Engineer: Which surface of the target, a GNAT-family acetyltransferase from Eubacteriales, does this minibinder cover?

Target: MLKLVRFDLRNPAEWDEFYNLFSAYLEEVCDDDEYQENIADLHDETLNSQMIEQTQQEHNPYFVMRIVLSEECVGLISYSYNEKCFLGFINNFYVCPEQRSTGIGSTVYRMVETHLSELGAKQVDLIPVGKAQPFYVRNGFVQTRTTIDGEQVFGKKIKE

Starting binder: MAVLHMVFMRENYVRIYSVKDPELKEMAEEVLELANYIADYGDELPEEEVERLEEELERKAREYVKEVRKKHGGKLPRKILYYLLLKA

Predicted starting complex, target first:
């Protein structure tokens, strides 16, 4: 049984669990210099406190979720909803290598899309990382714009 | 230390990089303040004023990215995985 279980990042044990998963993700998608720069942010007490606070805010919610398959955590997904723009955004999406190519990714995405739709989202945007672009294209995403800092944004309209 | 954010503008995004440089931090704060001002008050302003503010926001964001690139040897830091979406 596949489900999403929200981290309580205020709990030190759950923070450590998140840290270990996110560190593994960074190791996979970053070169050495990128890894060091990105992992340093997870050791910054001010940034950590702000991230945790954002997971607790009532408006414009930010979700950090475990991906749980048969009681085993097999990844994480984080996403947010901008209430003014009716816009979902997938921030990070990681599935452990052992569970890839089994359909878990597409099923998890549909769970998140359903949740964002329930919150009011009319569109989901993201910036594909590494080799994820074909996965998102297969799930209905198309390139829509380029950020001011040069990243390719992919978007999908949520059907009413 | 600045929080990692993605600032949504009317038709675009910019990443706010985690900054070690005080000058870049100040520029990032200016971008965030204007974005938040538009988000908080844009519905109460004439459409022409919102358009003007959005153009100013884009100009500030482009100057910020230019300065980030300049201070990093002509390339942008790869903050690939870790940023939070804020209203703008």
């Amino acid at each position: 049984m596949l489900k999403l279980v929200r981290f309580d990042l205020r709990n030190p044990a759950e923070w450590d669990e998140f840290y270990n998963l996110f560190s593994a993700y960074l190791e996979e998608v970053c070169d050495d210099d990128e890894y060091q720069e990105n992992i340093a942010d997870l050791h910054d007490e001010t940034l950590n406190s702000q991230m945790i606070e954002q997971t607790q805010q009532e408006h414009n919610p930010y979700f950090v979720m475990r991906i749980v398959l048969s009681e085993e955590c097999v990844g994480l997904i984080s996403y947010s909803y901008n209430e003014k723009c009716f816009l979902g955004f997938i921030n990070n999406f990681y599935v452990c290598p052992e569970q890839r190519s089994t359909g878990i990714g597409s099923t998890v995405y549909r769970m998140v899309e359903t949740h964002l739709s329930e919150l009011g989202a009319k569109q989901v945007d993201l910036i594909p990382v590494g080799k994820a672009q074909p996965f998102y294209v297969r799930n209905g995403f198309v390139q829509t714009r380029t950020t001011i800092d040069g990243e390719q944004v992919f978007g999908k309209k949520i059907k009413e | 230390m600045a929080v990692l954010h993605m600032v949504f503008m009317r038709e675009n995004y910019v990443r706010i990089y985690s900054v070690k440089d005080p000058e870049l931090k100040e520029m990032a704060e200016e971008v965030l303040e204007l974005a938040n001002y538009i988000a908080d008050y844009g519905d109460e302003l004439p459409e022409e004023e919102v358009e003007r503010l959005e153009e100013e926001l884009e100009r500030k964001a482009r100057e910020y990215v230019k300065e980030v690139r300049k201070k990093h040897g002509g390339k942008l830091p790869r903050k690939i995985l870790y940023y939070l979406l804020l209203k703008a």

Analyst: It spans a helical region and the neighbouring strands and loops. Structures and outcomes here are computed, not measured, with each effect coming from a comparison of predicted interfaces.

Engineer: Binder Y17, on the second strand, hydrogen-bonds to target D149, and loop residue L76 rests against that same aspartate. Is Y17F+L76N likely to strengthen binding?

Analyst: No, it probably weakens it. The binder shifts, F17 has no stable partner, and N76 only grazes target E34 and E37. Losing both contacts with D149 may be the cost.

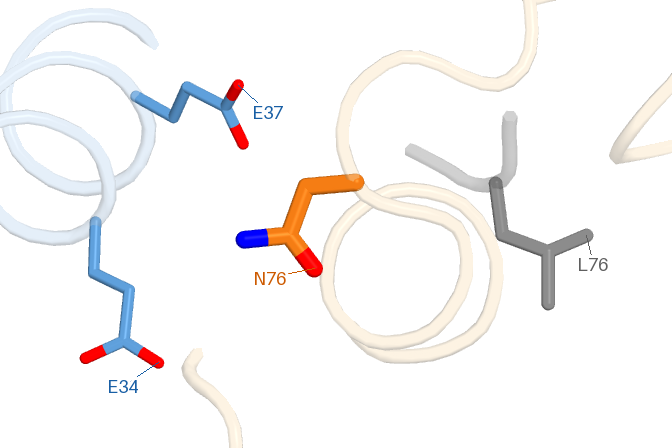
L76N near target E34 and E37, with the old binder laid onto the new pose, the old side chain gray, the new one orange and target residues blue. In every panel, a dashed line is a polar contact in that particular model; some don't hold up in repeat predictions, and the text doesn't count them.

Engineer: Binder D40, in the first helix, brushes target K84, and K87, in the tail, brushes target N60 and N82. Would swapping the parent sequence for D40N+K87M be an improvement?

Analyst: No, a predicted setback. N40 hydrogen-bonds to target K84, while M87 reaches target F93, V95, G105 and F135. The pose moves and binder Y82 loses target D41 and M51, so the new contacts may come at the expense of the original fit.

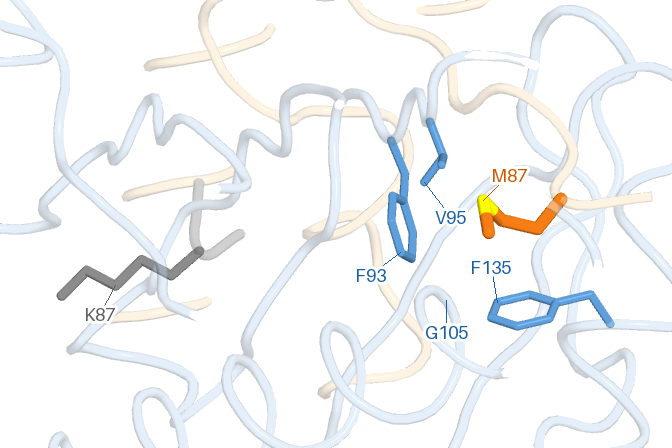
K87M with target F93, V95, G105 and F135.

Engineer: Binder L4, on the first strand, has no steady partner, and loop residue M9 lies against target I148. Does L4V+M9A leave binding unchanged?

Analyst: Yes, essentially unchanged in the prediction. Neither smaller residue holds a contact and the pose shifts, suggesting that methionine's packing is dispensable.

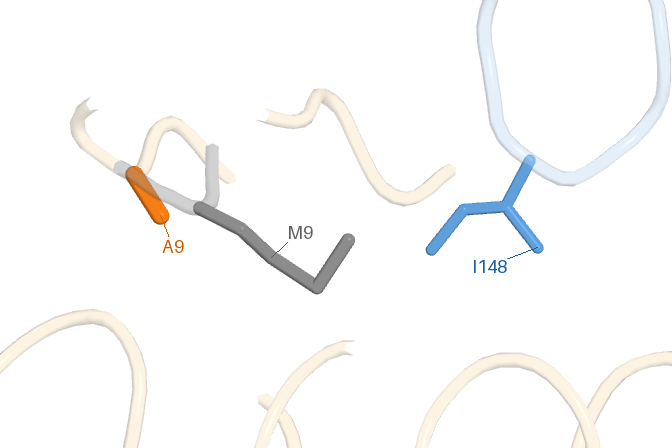
M9A with target I148.

Engineer: Binder V3, near the N terminus, sits against target Q50. Does V3K improve binding?

Analyst: No, it is predicted to be roughly neutral. The lysine leans on target L47 instead, perhaps trading one modest contact for another.

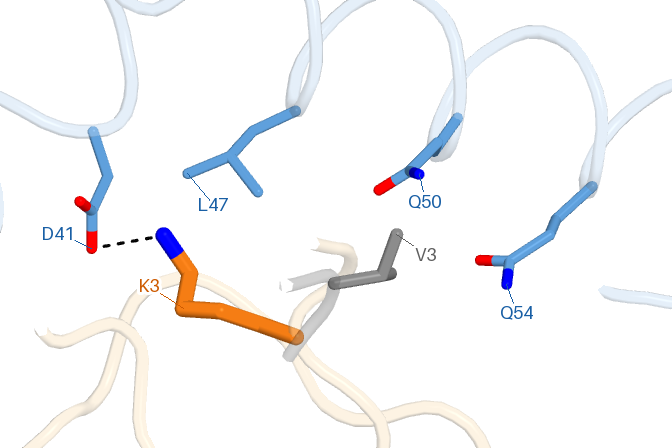
V3K with target D41, L47, Q50 and Q54.

Engineer: Binder strand residues V14 and L85 touch the target, the first at I148, the second at S80 and F89. Does V14E+L85H weaken or strengthen binding?

Analyst: It weakens predicted binding sharply, and no reliable pose emerges. Both mutations put polar groups against hydrophobic side chains, a plausible cause, though either could be responsible.

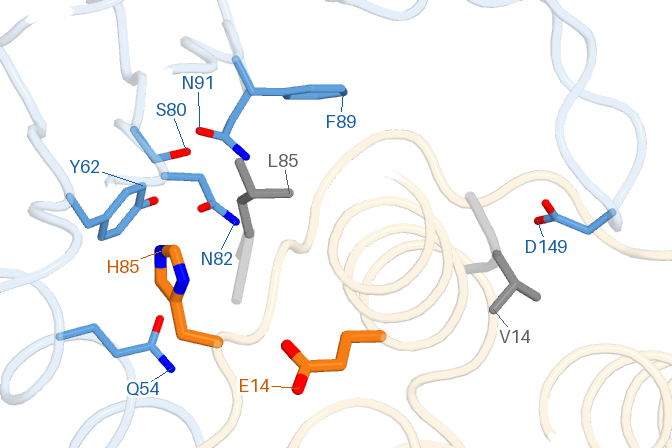
V14E+L85H laid onto the earlier pose, with target Q54, Y62, S80, N82, F89, N91 and D149.

Engineer: Binder loop residue S18 grazes target D41 and L47, and A39, in the first helix, grazes target K84. Is S18T+A39K likely to strengthen binding?

Analyst: No, probably neutral. T18 still only skims L47. K39 gains a backbone hydrogen bond to K84, but binder Y82 loses target D41 and M51, so the changes may cancel.

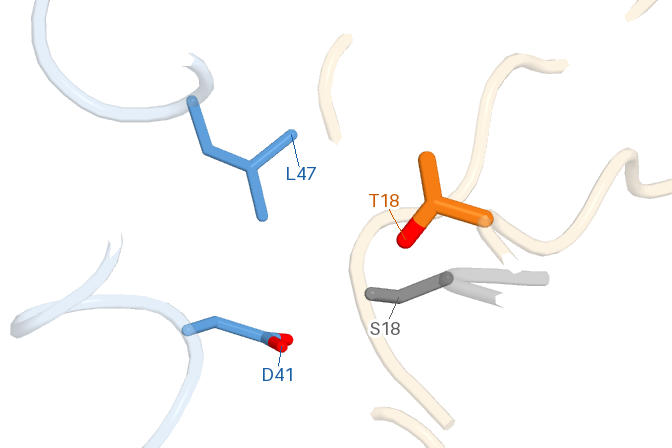
S18T with target D41 and L47.

Engineer: Binder V3 touches target Q50, while loop residue I80 lightly meets target V29, C30, N38 and V129. Would V3L+I80M serve better than the parent sequence?

Analyst: No, the model makes it a lateral change. L3 just brushes target L47. M80 settles against all of isoleucine's neighbours plus target F22 and L26, with backbone hydrogen bonds to target N38 and N92. Losses at binder Y82 may offset this.

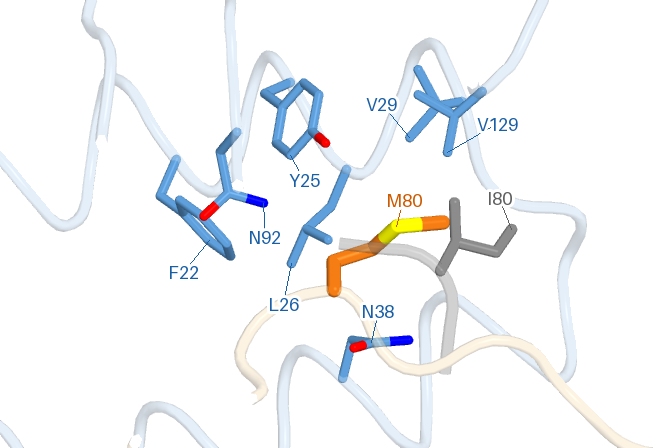
I80M with target F22, Y25, L26, V29, N38, N92 and V129.

Engineer: On the binder's third strand, L84 rests on target Y62, and L86 skims target Q54 and N82. Does L84R+L86F leave binding unchanged?

Analyst: No, predicted binding goes up, and this becomes the parent sequence. R84 only grazes Q54, while F86 lies against N82. The broad ring may cover that asparagine better, but the two effects cannot be separated.

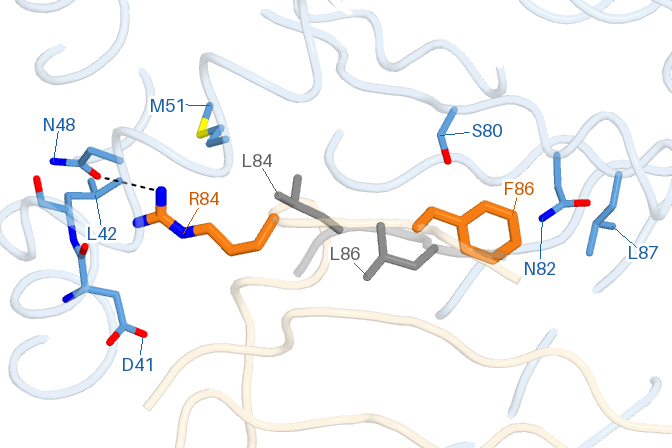
L84R+L86F with target D41, L42, N48, M51, S80, N82 and L87.

Engineer: Binder I80 now nestles against target Y25, L26, V29 and N38, its backbone bonding to target N38 and N92. Does I80F improve binding?

Analyst: Yes, in the prediction, and it is carried forward. F80 keeps all that and adds target C30 and V129. Methionine reaches those too, without a net gain in its own variant, so the rigid ring may suit this largely hydrophobic pocket better.

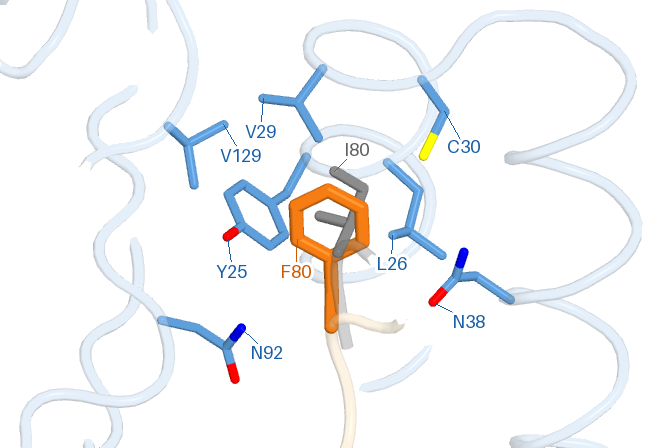
I80F with target Y25, L26, V29, C30, N38, N92 and V129.

Engineer: In the parent sequence, loop residue Y82 lies on target F89 and N91, and K87 on target C85. Does Y82F+K87P weaken or strengthen binding?

Analyst: It strengthens modelled binding, and both mutations stay. F82 moves to target Q50, M51, Q54 and Y62. P87 keeps C85 and gains a backbone hydrogen bond to target N82. Shedding the hydroxyl may ease burial and proline may steady the tail, though neither is tested alone.

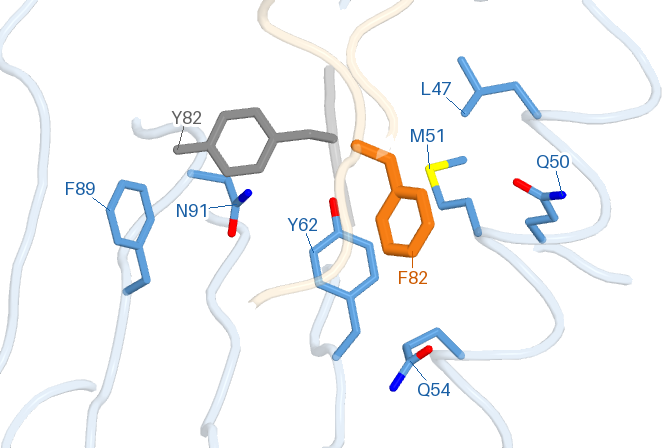
Y82F with target L47, Q50, M51, Q54, Y62, F89 and N91.

Engineer: Binder F80 touches target Y25, L26, V29, C30, N38 and V129. Is F80V likely to strengthen binding?

Analyst: No, it probably weakens it. Valine loses V29, C30 and V129, along with the backbone bond to target N92. It seems too small for the pocket.

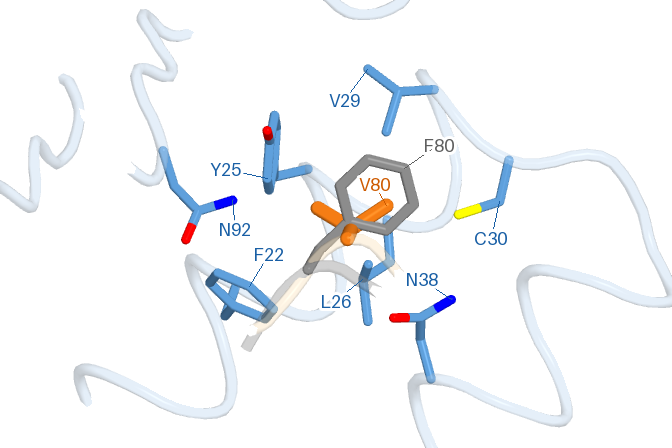
F80V with target F22, Y25, L26, V29, C30, N38 and N92.

Engineer: Binder Y83, in the same loop, rests on target F89. Would switching to Y83H be an improvement?

Analyst: No, a sideways move by prediction. Histidine keeps F89 and hydrogen-bonds to target N91. Either ring appears adequate, with the extra bond perhaps only replacing one to water.

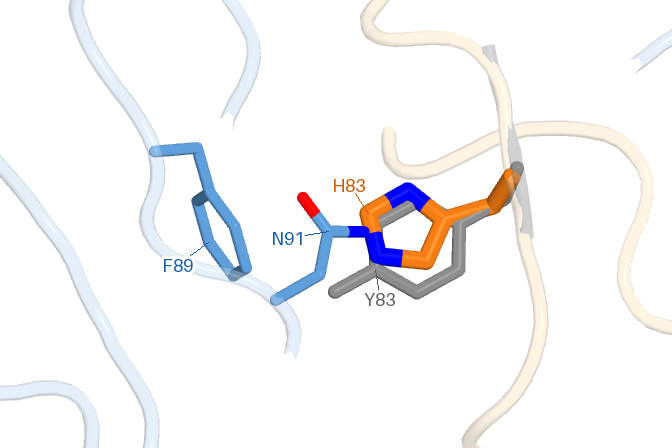
Y83H with target F89 and N91.

Engineer: Binder Y13, on the second strand, lies against target F89, D125, R145, T147 and V153, hydrogen-bonds to D125, and pairs backbones with target T146 and I148. Binder R69, in the second helix, bonds to target D149's backbone. Does Y13R+R69F leave binding unchanged?

Analyst: No, predicted binding drops steeply. R13 forms a salt bridge with D125 but loses F89, V153 and T146, and sits near the positive R145. F69 merely grazes D149. Repulsion and poorer packing are plausible causes, though R69's lost bond may also count.

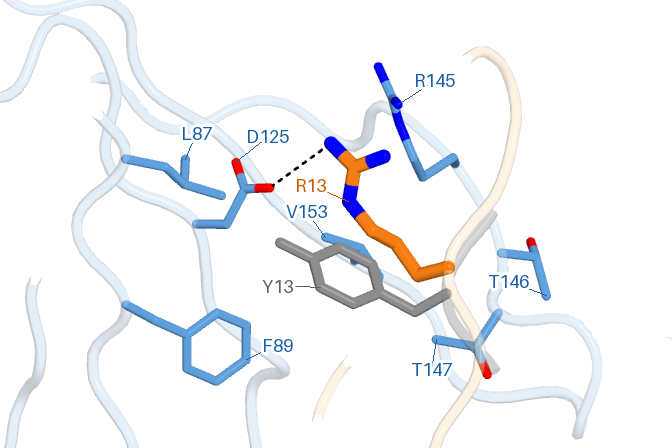
Y13R with target L87, F89, D125, R145, T146, T147 and V153.

Engineer: Binder M6, on the first strand, brushes target F89 and I127. Binder P87 touches target C85, its backbone bonding to target N82. Does M6W+P87L improve binding?

Analyst: No, predicted binding is far worse. W6 finds no lasting partner, leucine keeps C85 but loses the bond, and binder F8 leaves target C85 and L87. Tryptophan's bulk or a looser tail could be responsible.

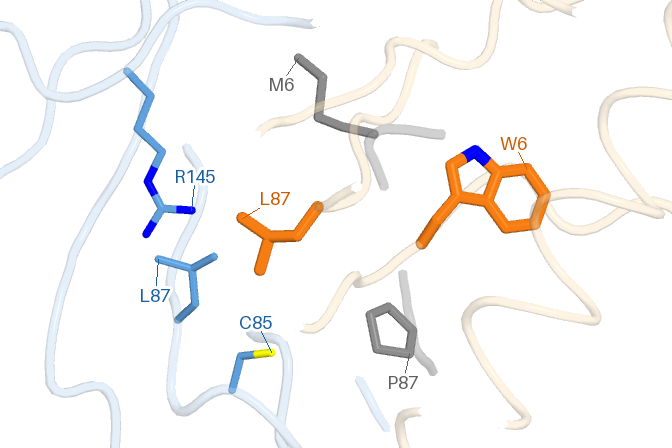
M6W+P87L with target C85, L87 and R145.

Engineer: Binder Y13 sits between target F89, D125 and R145, and nearby binder R15 forms salt bridges with target D149 and E151. Does Y13L+R15S weaken or strengthen binding?

Analyst: It greatly weakens predicted binding. The pose shifts, leaving L13 just skimming D149 and S15 skimming target L47. Removing the ring, hydroxyl and positive charge together probably unseats this strand.

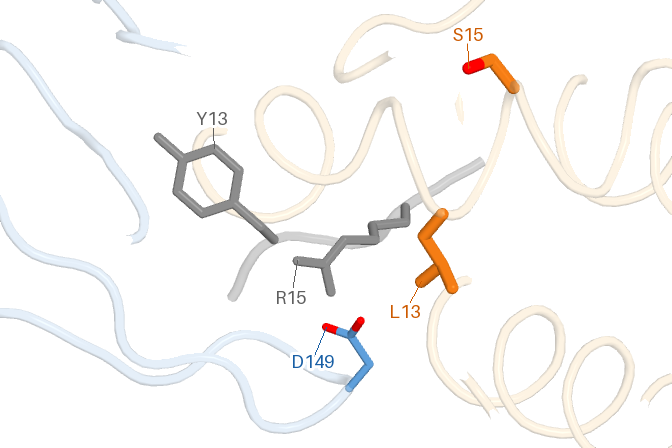
Y13L+R15S with target D149.

Engineer: Which design comes out best overall?

Analyst: The one carrying I80F+Y82F+L84R+L86F+K87P, with a confidently modelled interface and far better predicted binding than the start.

Final binder: MAVLHMVFMRENYVRIYSVKDPELKEMAEEVLELANYIADYGDELPEEEVERLEEELERKAREYVKEVRKKHGGKLPRKFLFYRLFPA

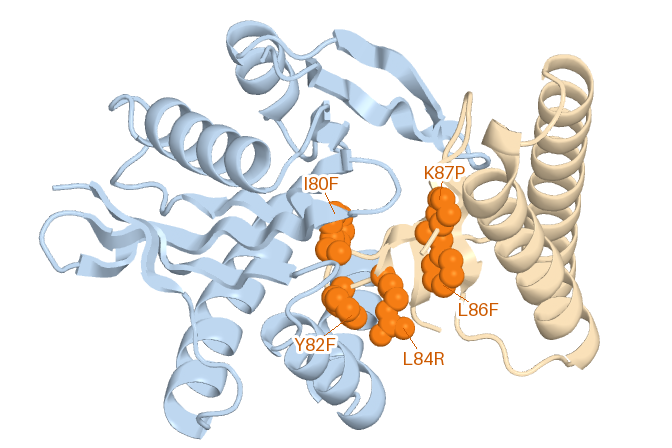
The final complex, with the target pale blue, the binder pale orange and changed side chains as orange spheres.

Engineer: So what does this target want from a binder?

Analyst: The predictions favor two anchoring regions. One is the binder's late loop and tail: a large aromatic at 80 for the pocket around target Y25, L26 and V29, leucine at 81 against target F18 and F22, and a ring at 83. Ahead of these, binder R78 and K79 meet the target's acidic helix. F82, R84, F86 and P87 are also favored, on evidence from paired mutations.

The other is the second strand: Y13 bonding to target D125, hydrophobic V14 against target I148, and positive R15 facing target D149 and E151. Avoid shrinking binder position 80. With less certainty, since these mutations come in pairs, avoid replacing Y13 or P87, adding bulk at 6, or putting polar side chains at 14 and 85.